# Editing a nanobody against an ArsR/SmtB family transcription factor

The target is an ArsR/SmtB family transcription factor from Bacillales, or possibly one domain of it.

Target sequence: MNENIAKIASLISDTSRATILVHLMDGRAHPATKLAHVAKIKPQTASFHLNKLYEAQIVEVEKHGRHRYYKLTNHELAESLEKLLYIAPCEPIRSFKQAKANKKIQY

The site combines helical surfaces with neighbouring loops, and the binder is a nanobody.

Starting design: QVQLVESVGGLVQPGDSLRLSCAASGPTFDYYSYAWFRQVPGKEREFVSHIGVYGTTRYADSVEGRFTISRDSAKRTVYLQMNTLAPEDTAAYYCAAAKQIIENGRVVLLISSWGQGTLVTVSS

Co-folded model of the target and the binder:
């Protein structure tokens, strides 16, 4: 476990890494290409971020052929991130309009 | 895809309690967060409550302290316990399965599916 709280905070403070981590909070393994897409970054940039998370033991990686799948393994961090999401200002509930426009993001 | 079926609502008196349940079908119950919304005729659906994948809860100001959302993974069911009901709580109540995401730097609740709704009437 990383004893430096500032280091852990710095890992989650990057907007791209935060986007990736939130996507991983469903507990499922996701391919690196999907994570790059949802964060709207180049594959090389996503690999950089995922490697930082892997080296910090926040995610694990599974290789399936030439593809890498990443899964969030730090359950305590996931719980903490969820609470942070509720504290941060969020988009007002536009769920009815968002549900109709939900075609942008497919699971 | 998850399908959602709300319990039968009811007609109650001011001050009464009522518990709504929302049964989720399919194998993915644990992957979603869940929310309750309500709609008064002539108005847009409004947020009532949300429970995250890891159990963090949030409530609209108008119901905080009176309503409690919970989830039970073994039963694949989400609950809304409504206490101290008032006529202003009269509405059609909808459960929703959702995913929290970050879009343009903001937290967004992306709705995946809705229940069909159930009517709760609090008579004056």
């Amino acid at each position: 476990m990383n004893e430096n709280i500032a280091k852990i905070a710095s890992l989650i403070s990057d907007t791209s890494r935060a986007t990736i981590l939130v996507h991983l909070m469903d507990g499922r393994a996701h391919p690196a290409t999907k994570l790059a897409h949802v964060a709207k970054i180049k594959p090389q940039t996503a690999s950089f971020h995922l490697n930082k998370l892997y080296e910090a033991q926040i995610v694990e990686v599974e290789k399936h052929g030439r593809h890498r799948y990443y899964k969030l393994t730090n359950h305590e961090l996931a719980e903490s991130l969820e609470k942070l999401l509720y504290i941060a200002p969020c988009e007002p509930i536009r769920s009815f309009k968002q549900a109709k426009a939900n075609k942008k993001i497919q699971y | 895809q998850v399908q959602l079926v709300e319990s039968v609502g009811g007609l109650v008196q001011p001050g009464d309690s009522l518990r709504l349940s929302c049964a989720a079908s399919g194998p993915t119950f644990d992957y979603y967060s869940y929310a309750w919304f309500r709609q008064v005729p002539g108005k847009e659906r409004e947020f009532v409550s949300h429970i995250g994948v890891y159990g963090t809860t949030r409530y609209a100001d108008s119901v905080e302290g009176r309503f409690t959302i919970s989830r039970d993974s073994a039963k694949r069911t989400v609950y809304l316990q409504m206490n101290t009901l008032a006529p202003e709580d009269t509405a059609a109540y909808y459960c929703a399965a959702a995913k929290q995401i970050i879009e343009n730097g903001r937290v967004v609740l992306l709705i995946s599916s809705w229940g069909q709704g159930t009517l709760v009437t609090v008579s004056s």

Numbering runs sequentially along each chain, without an antibody scheme. Initially, the binder's CDR2 loop lies against target E82 and Y86, while CDR3 reaches target V22, L85 and E91. Residues are the binder's unless marked as the target's.

Every structure and outcome here is computed, and none is measured. Each design is compared with the incumbent, the best so far.

## V to I at position 108

Problem: Does a slightly larger side chain matter at this CDR3 position?

Solution: Computed binding stays about level. Valine rests against target E91, whereas isoleucine only grazes target K97 in a shifted pose. The edit is dropped.

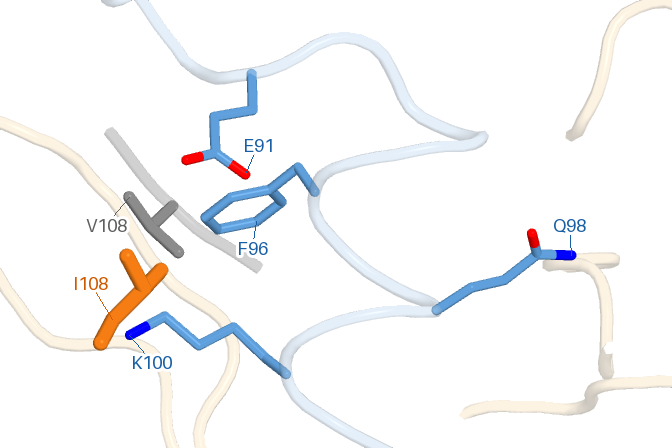
V to I at position 108 near target E91 and F96, with the old side chain gray, the new one orange and target residues blue. Only one of the repeated predictions is pictured each time, with dashes for its possible hydrogen bonds; the text goes by what most predictions agree on, which may be fewer bonds.

## I to L at position 102

Problem: What does moving a methyl branch in CDR3 do?

Solution: It is expected to help. Both isomers contact target A18, T19 and V22, but the pose shifts and K99 gains packing and a hydrogen bond at target H23. Leucine's shape may let the loop settle better. This becomes the incumbent.

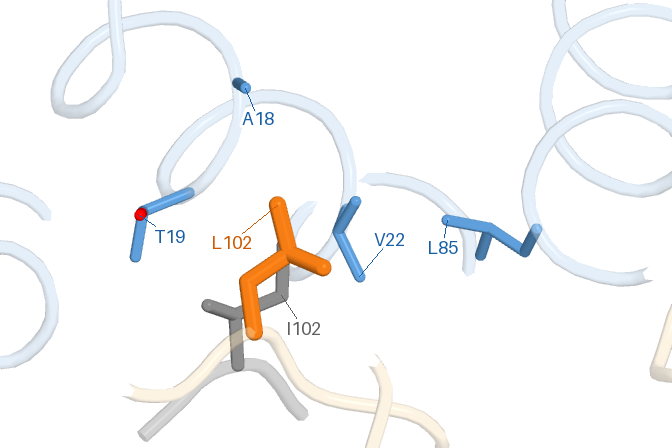
I to L at position 102, with target A18, T19, V22 and L85.

## V to G at position 108

Problem: What if this side chain is removed?

Solution: Little change is predicted. Valine has no lasting target contact in the incumbent, so there is apparently little to lose. The pose moves and L102 reaches target L85, but valine stays.

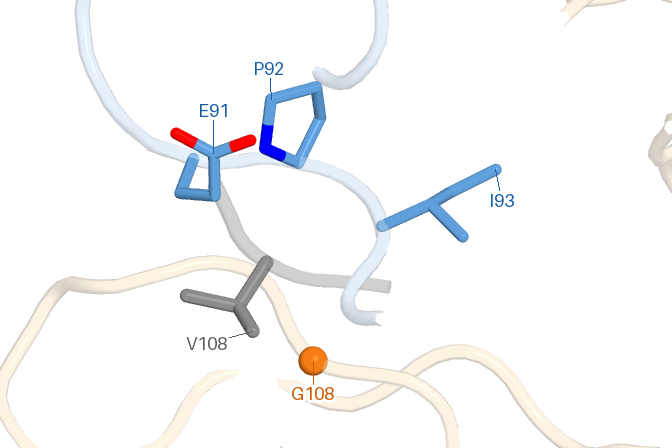
V to G at position 108, with target E91, P92 and I93.

## V to N at position 53 and V to R at position 107

Problem: How do polar replacements in CDR2 and CDR3 fare together?

Solution: Computed binding goes up. Position 53 keeps its backbone hydrogen bond to target E82. At 107, valine touches only target L85, while arginine lies along target L85, Y86 and C90 and hydrogen-bonds to the target backbone at L85 and A88. R58 and L109 also gain contact with target Y107.

Arginine's long stem and hydrogen-bonding tip plausibly suit this helix end, though the two edits' shares cannot be separated. Both are carried forward.

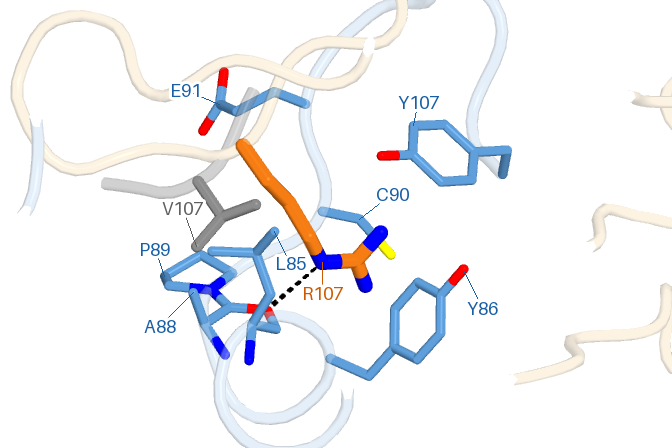
V to R at position 107, with target L85, Y86, A88 and C90.

## Q to N at position 100

Problem: Does shortening this CDR3 amide matter?

Solution: Computed binding hardly moves. Contact with target L85 remains, and the hydrogen bond switches from target Y107 to target Y86. As the pose shifts, R58 gains a bond and R107 loses one, so the changes may cancel. Glutamine stays.

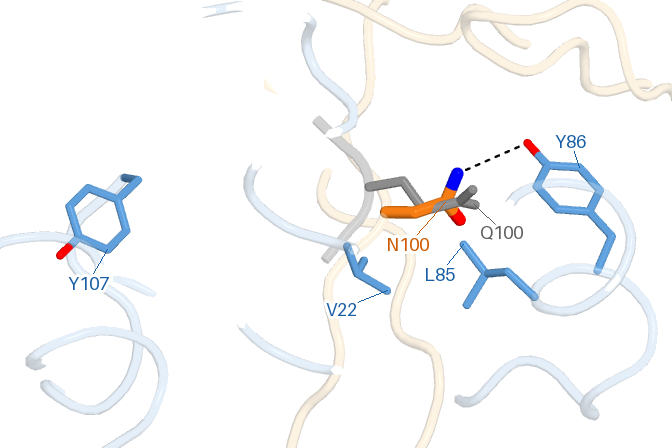
Q to N at position 100, with target L85, Y86 and Y107.

## L to D at position 110

Problem: What follows when a CDR3 leucine becomes acidic?

Solution: The edit is expected to help. Leucine sits against target R94, whereas aspartate meets target K104, without a salt bridge. Q100 gains target M25 and V108 gains target I105, while T56 loses target K83. The benefit may come from how the loop sits. This is the new incumbent.

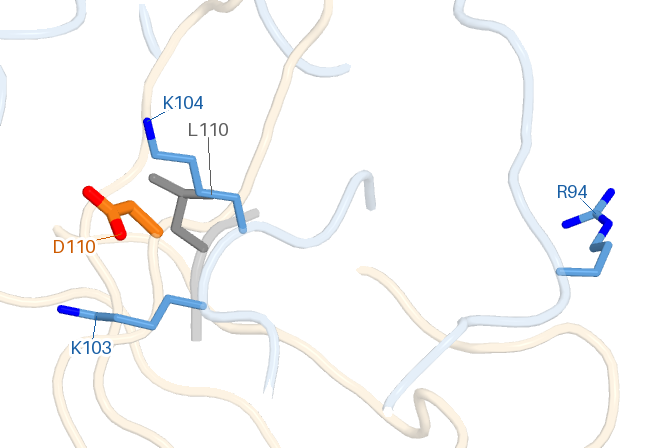
L to D at position 110, with target R94, K103 and K104.

## K to T at position 99 and Q to M at position 100

Problem: How does this pair of neighbouring CDR3 edits fare?

Solution: Computed binding goes down. Threonine loses lysine's salt bridge to target D26 and its bond to the backbone of target H23. Methionine lies against target L85, Y86 and Y107 but lacks glutamine's hydrogen bonds to target E82, Y86 and Y107. Either loss could be responsible, and neither edit is kept.

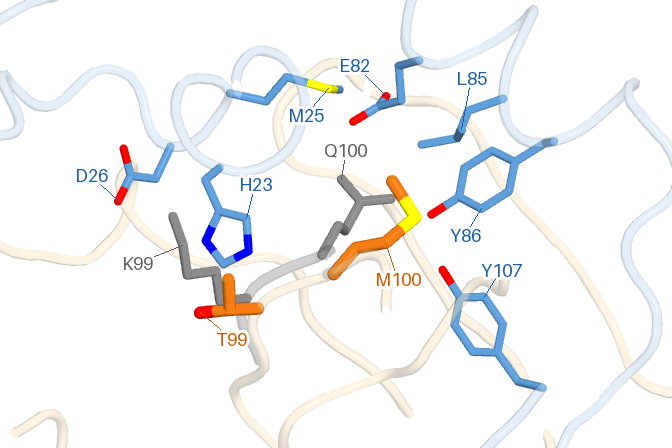
K to T at position 99 and Q to M at position 100, with target H23, D26, E82 and Y86.

## D to K at position 110

Problem: What does reversing the charge do?

Solution: The prediction is essentially unchanged. Lysine contacts target K104 just as aspartate does, which argues against charge attraction as the source of the earlier gain. Replacing leucine with a polar residue may be what counts. Aspartate stays.

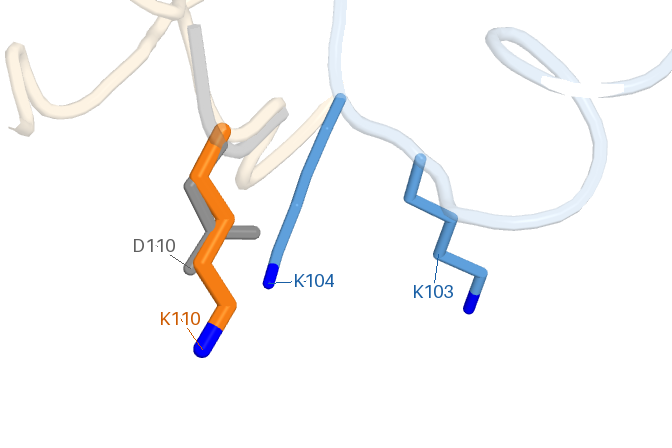
D to K at position 110, with target K103 and K104.

## E to S at position 103

Problem: Does CDR3 need this glutamate?

Solution: Serine is expected to make little difference. The salt bridge to target K104 disappears and nothing replaces it. Such pairs often contribute little when water competes for them, which may apply here. The incumbent stands.

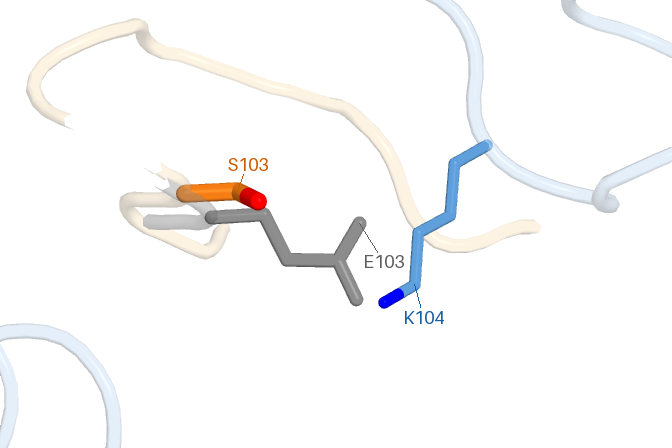
E to S at position 103, with target K104.

## H to M at position 50 and K to L at position 99

Problem: What comes of hydrophobic replacements in CDR2 and CDR3?

Solution: They are expected to hurt. Methionine touches target Y86 and Y107 but gives up histidine's hydrogen bond to the former. Leucine merely brushes target D26, losing the salt bridge and the contacts with target H23. Both designs lacking K99 fare worse, though each includes another edit. This pair is discarded.

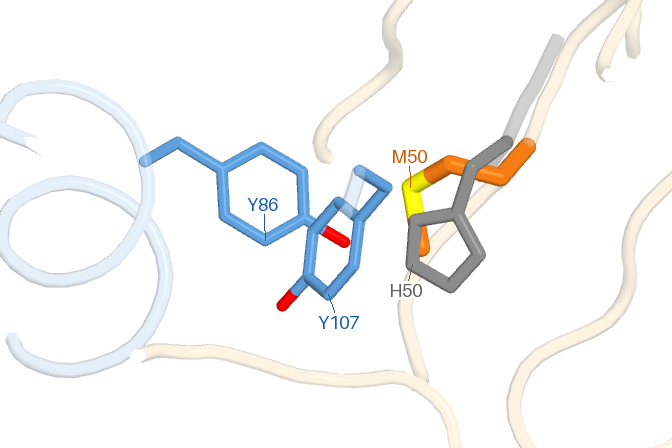
H to M at position 50, with target Y86 and Y107.

## R to S at position 107

Problem: Can a small polar residue stand in for arginine?

Solution: Computed binding goes down. Arginine bonds to the target backbone at L85 and Y107 and lies against target L85, Y86, C90 and Y107. Serine scarcely reaches target L85 and C90, so polarity without length seems insufficient. Arginine stays.

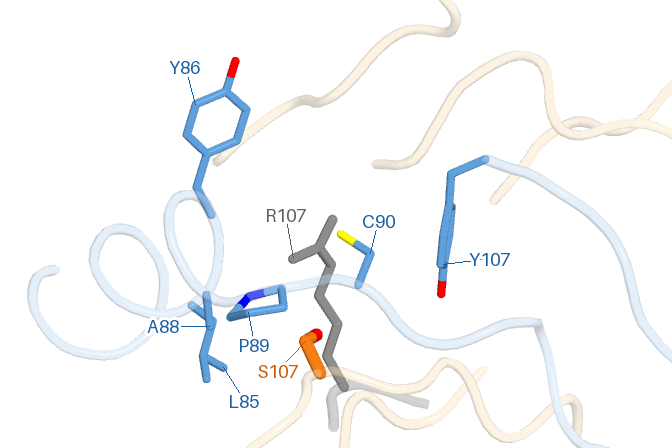
R to S at position 107, with target L85, Y86, C90 and Y107.

## R to I at position 107

Problem: What about hydrophobic bulk instead?

Solution: Isoleucine is expected to hurt. The pose shifts, and it contacts target V22 and makes a backbone bond with target E91 in place of arginine's network. H50 and R58 lose target Y107, and K99 approaches the like charge of target R28. The edit is dropped.

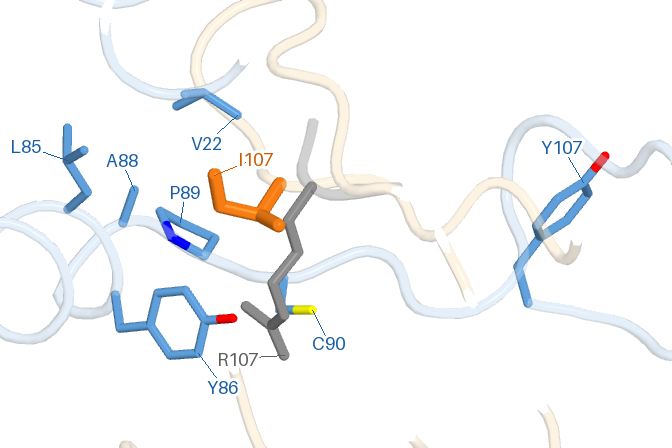
R to I at position 107, with target V22, L85 and Y107.

## Q to W at position 100 and L to I at position 102

Problem: What happens with a large ring plus a return to isoleucine?

Solution: Computed binding goes down sharply. Tryptophan keeps a hydrogen bond to target Y86 but loses those to target E82 and Y107. Isoleucine loses target A18 and L85, and K99 leaves target H23. The reversal undoes an earlier gain and the ring may crowd the loop, but their shares are unknown. Neither is kept.

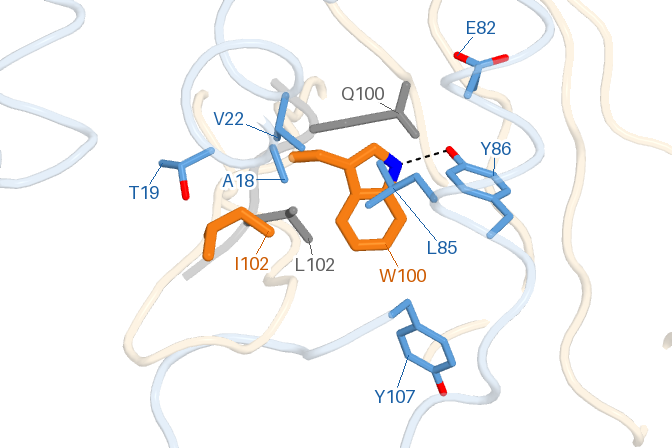
Q to W at position 100 and L to I at position 102, with target A18, V22, E82 and Y86.

## N to S at position 53

Problem: Does a smaller polar residue serve in CDR2?

Solution: The edit is expected to hurt. The backbone bond to target E82 survives, so direct contacts do not explain the result. Q100 loses its own bond to target E82, hinting that asparagine supports it indirectly. Asparagine stays.

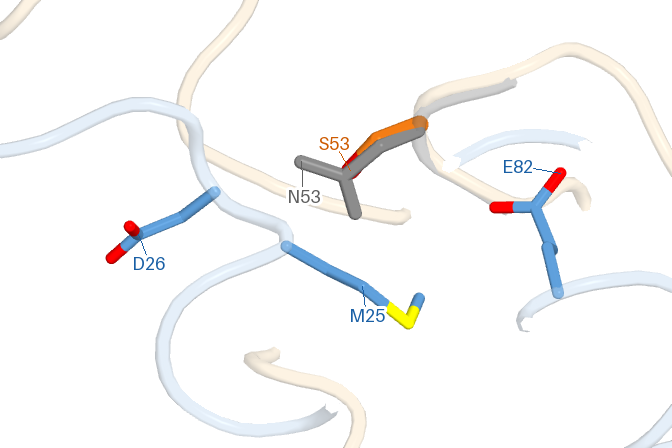
N to S at position 53, with target M25, D26 and E82.

## I to V at position 111

Problem: What does trimming one carbon late in CDR3 do?

Solution: Computed binding holds roughly steady. Valine keeps contact with target I105 but loses the packing and backbone bond at target K103, which therefore seem dispensable. The incumbent remains.

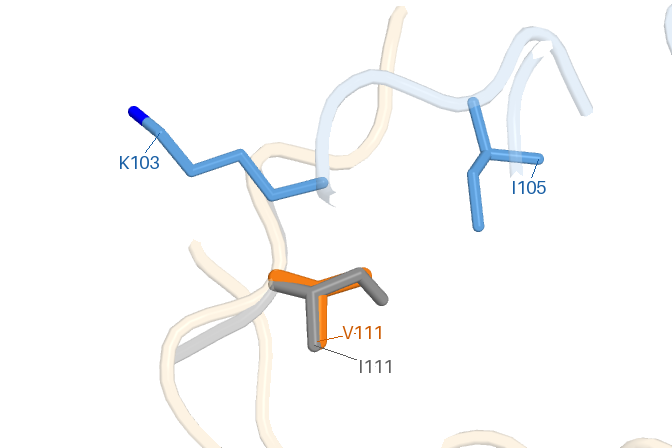
I to V at position 111, with target K103 and I105.

## G to S at position 55

Problem: How does adding a side chain to this CDR2 glycine fare?

Solution: No clear change is expected. The bond to target E82 uses the backbone, which serine also supplies. R107 gains a bond to the backbone of target Y86 without evident benefit. Glycine stays.

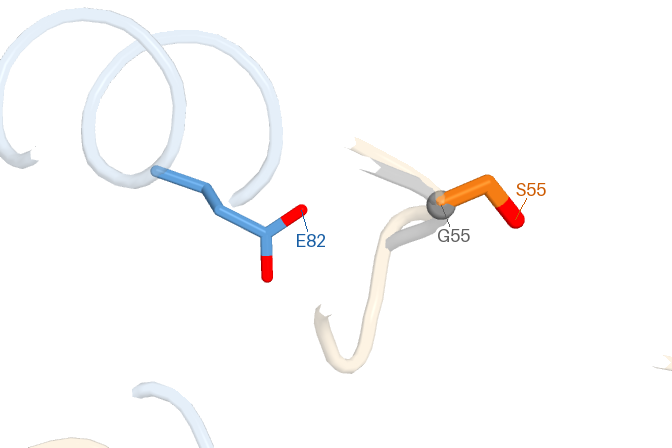
G to S at position 55, with target E82.

## R to V at position 107

Problem: What if the original valine returns?

Solution: Computed binding goes down. Valine touches target L85 and Y107 but makes none of arginine's hydrogen bonds, and Q100 loses target M25 and E82. With N53 still present, this isolates a predicted benefit from arginine, which is retained.

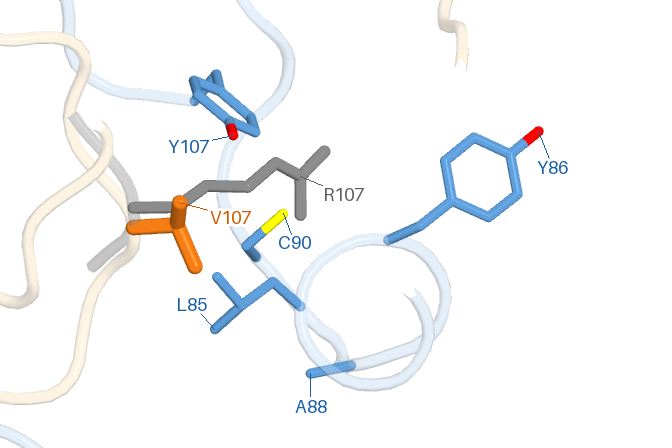
R to V at position 107, with target L85, Y86, C90 and Y107.

## Y to D at position 54 and V to T at position 108

Problem: How do an acid in CDR2 and a hydroxyl in CDR3 fare together?

Solution: They are expected to hurt badly, and no reliable pose emerges. In the incumbent, Y54 contacts target M25, H75, A78, E79 and E82 and bonds to the backbone of target M25, while V108 touches target K104 and I105. Losing the ring and putting an acid near the glutamates is the likelier cause, though it is not tested alone. Both edits are discarded.

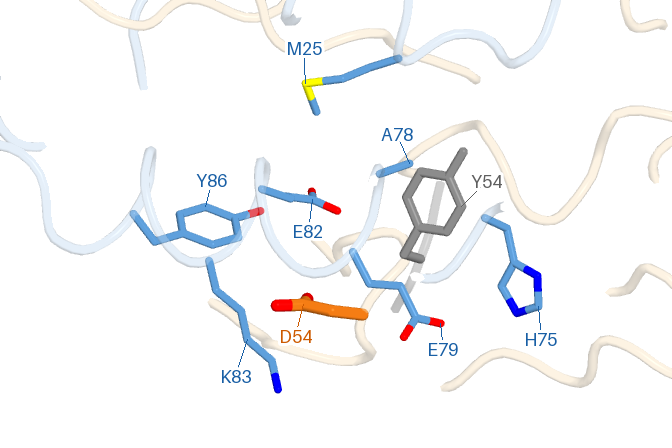
Y to D at position 54, with target M25, H75, A78, E79 and E82.

## What the target wants

The best design carries I to L at position 102, V to N at position 53, V to R at position 107 and L to D at position 110. Its predicted binding is far better than the start's, with a confidently modelled interface.

Final design: QVQLVESVGGLVQPGDSLRLSCAASGPTFDYYSYAWFRQVPGKEREFVSHIGNYGTTRYADSVEGRFTISRDSAKRTVYLQMNTLAPEDTAAYYCAAAKQILENGRRVLDISSWGQGTLVTVSS

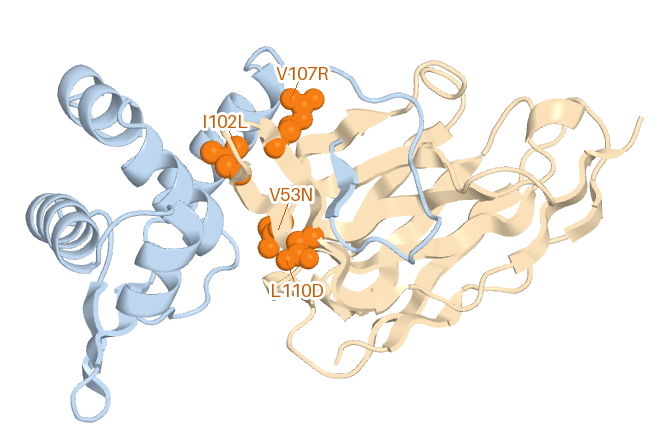
The final complex, with the target pale blue, the binder pale orange and side chains that differ from the start as orange spheres.

The predictions favor arginine at 107 to reach the target backbone around L85, leucine at 102 against target A18, T19 and V22, and asparagine over serine at 53. At 110, either charge serves. Paired edits suggest keeping tyrosine at 54, histidine at 50 for target Y86, lysine at 99 for target D26 and an amide at 100. Positions 55, 103, 108 and 111 tolerate the single edits tried.

The predictions disfavor short or hydrophobic residues at 107 and, less certainly, trading the polar contacts at 50, 99 and 100 for packing alone, a bulky ring at 100, or an acid at 54 beside target E79 and E82.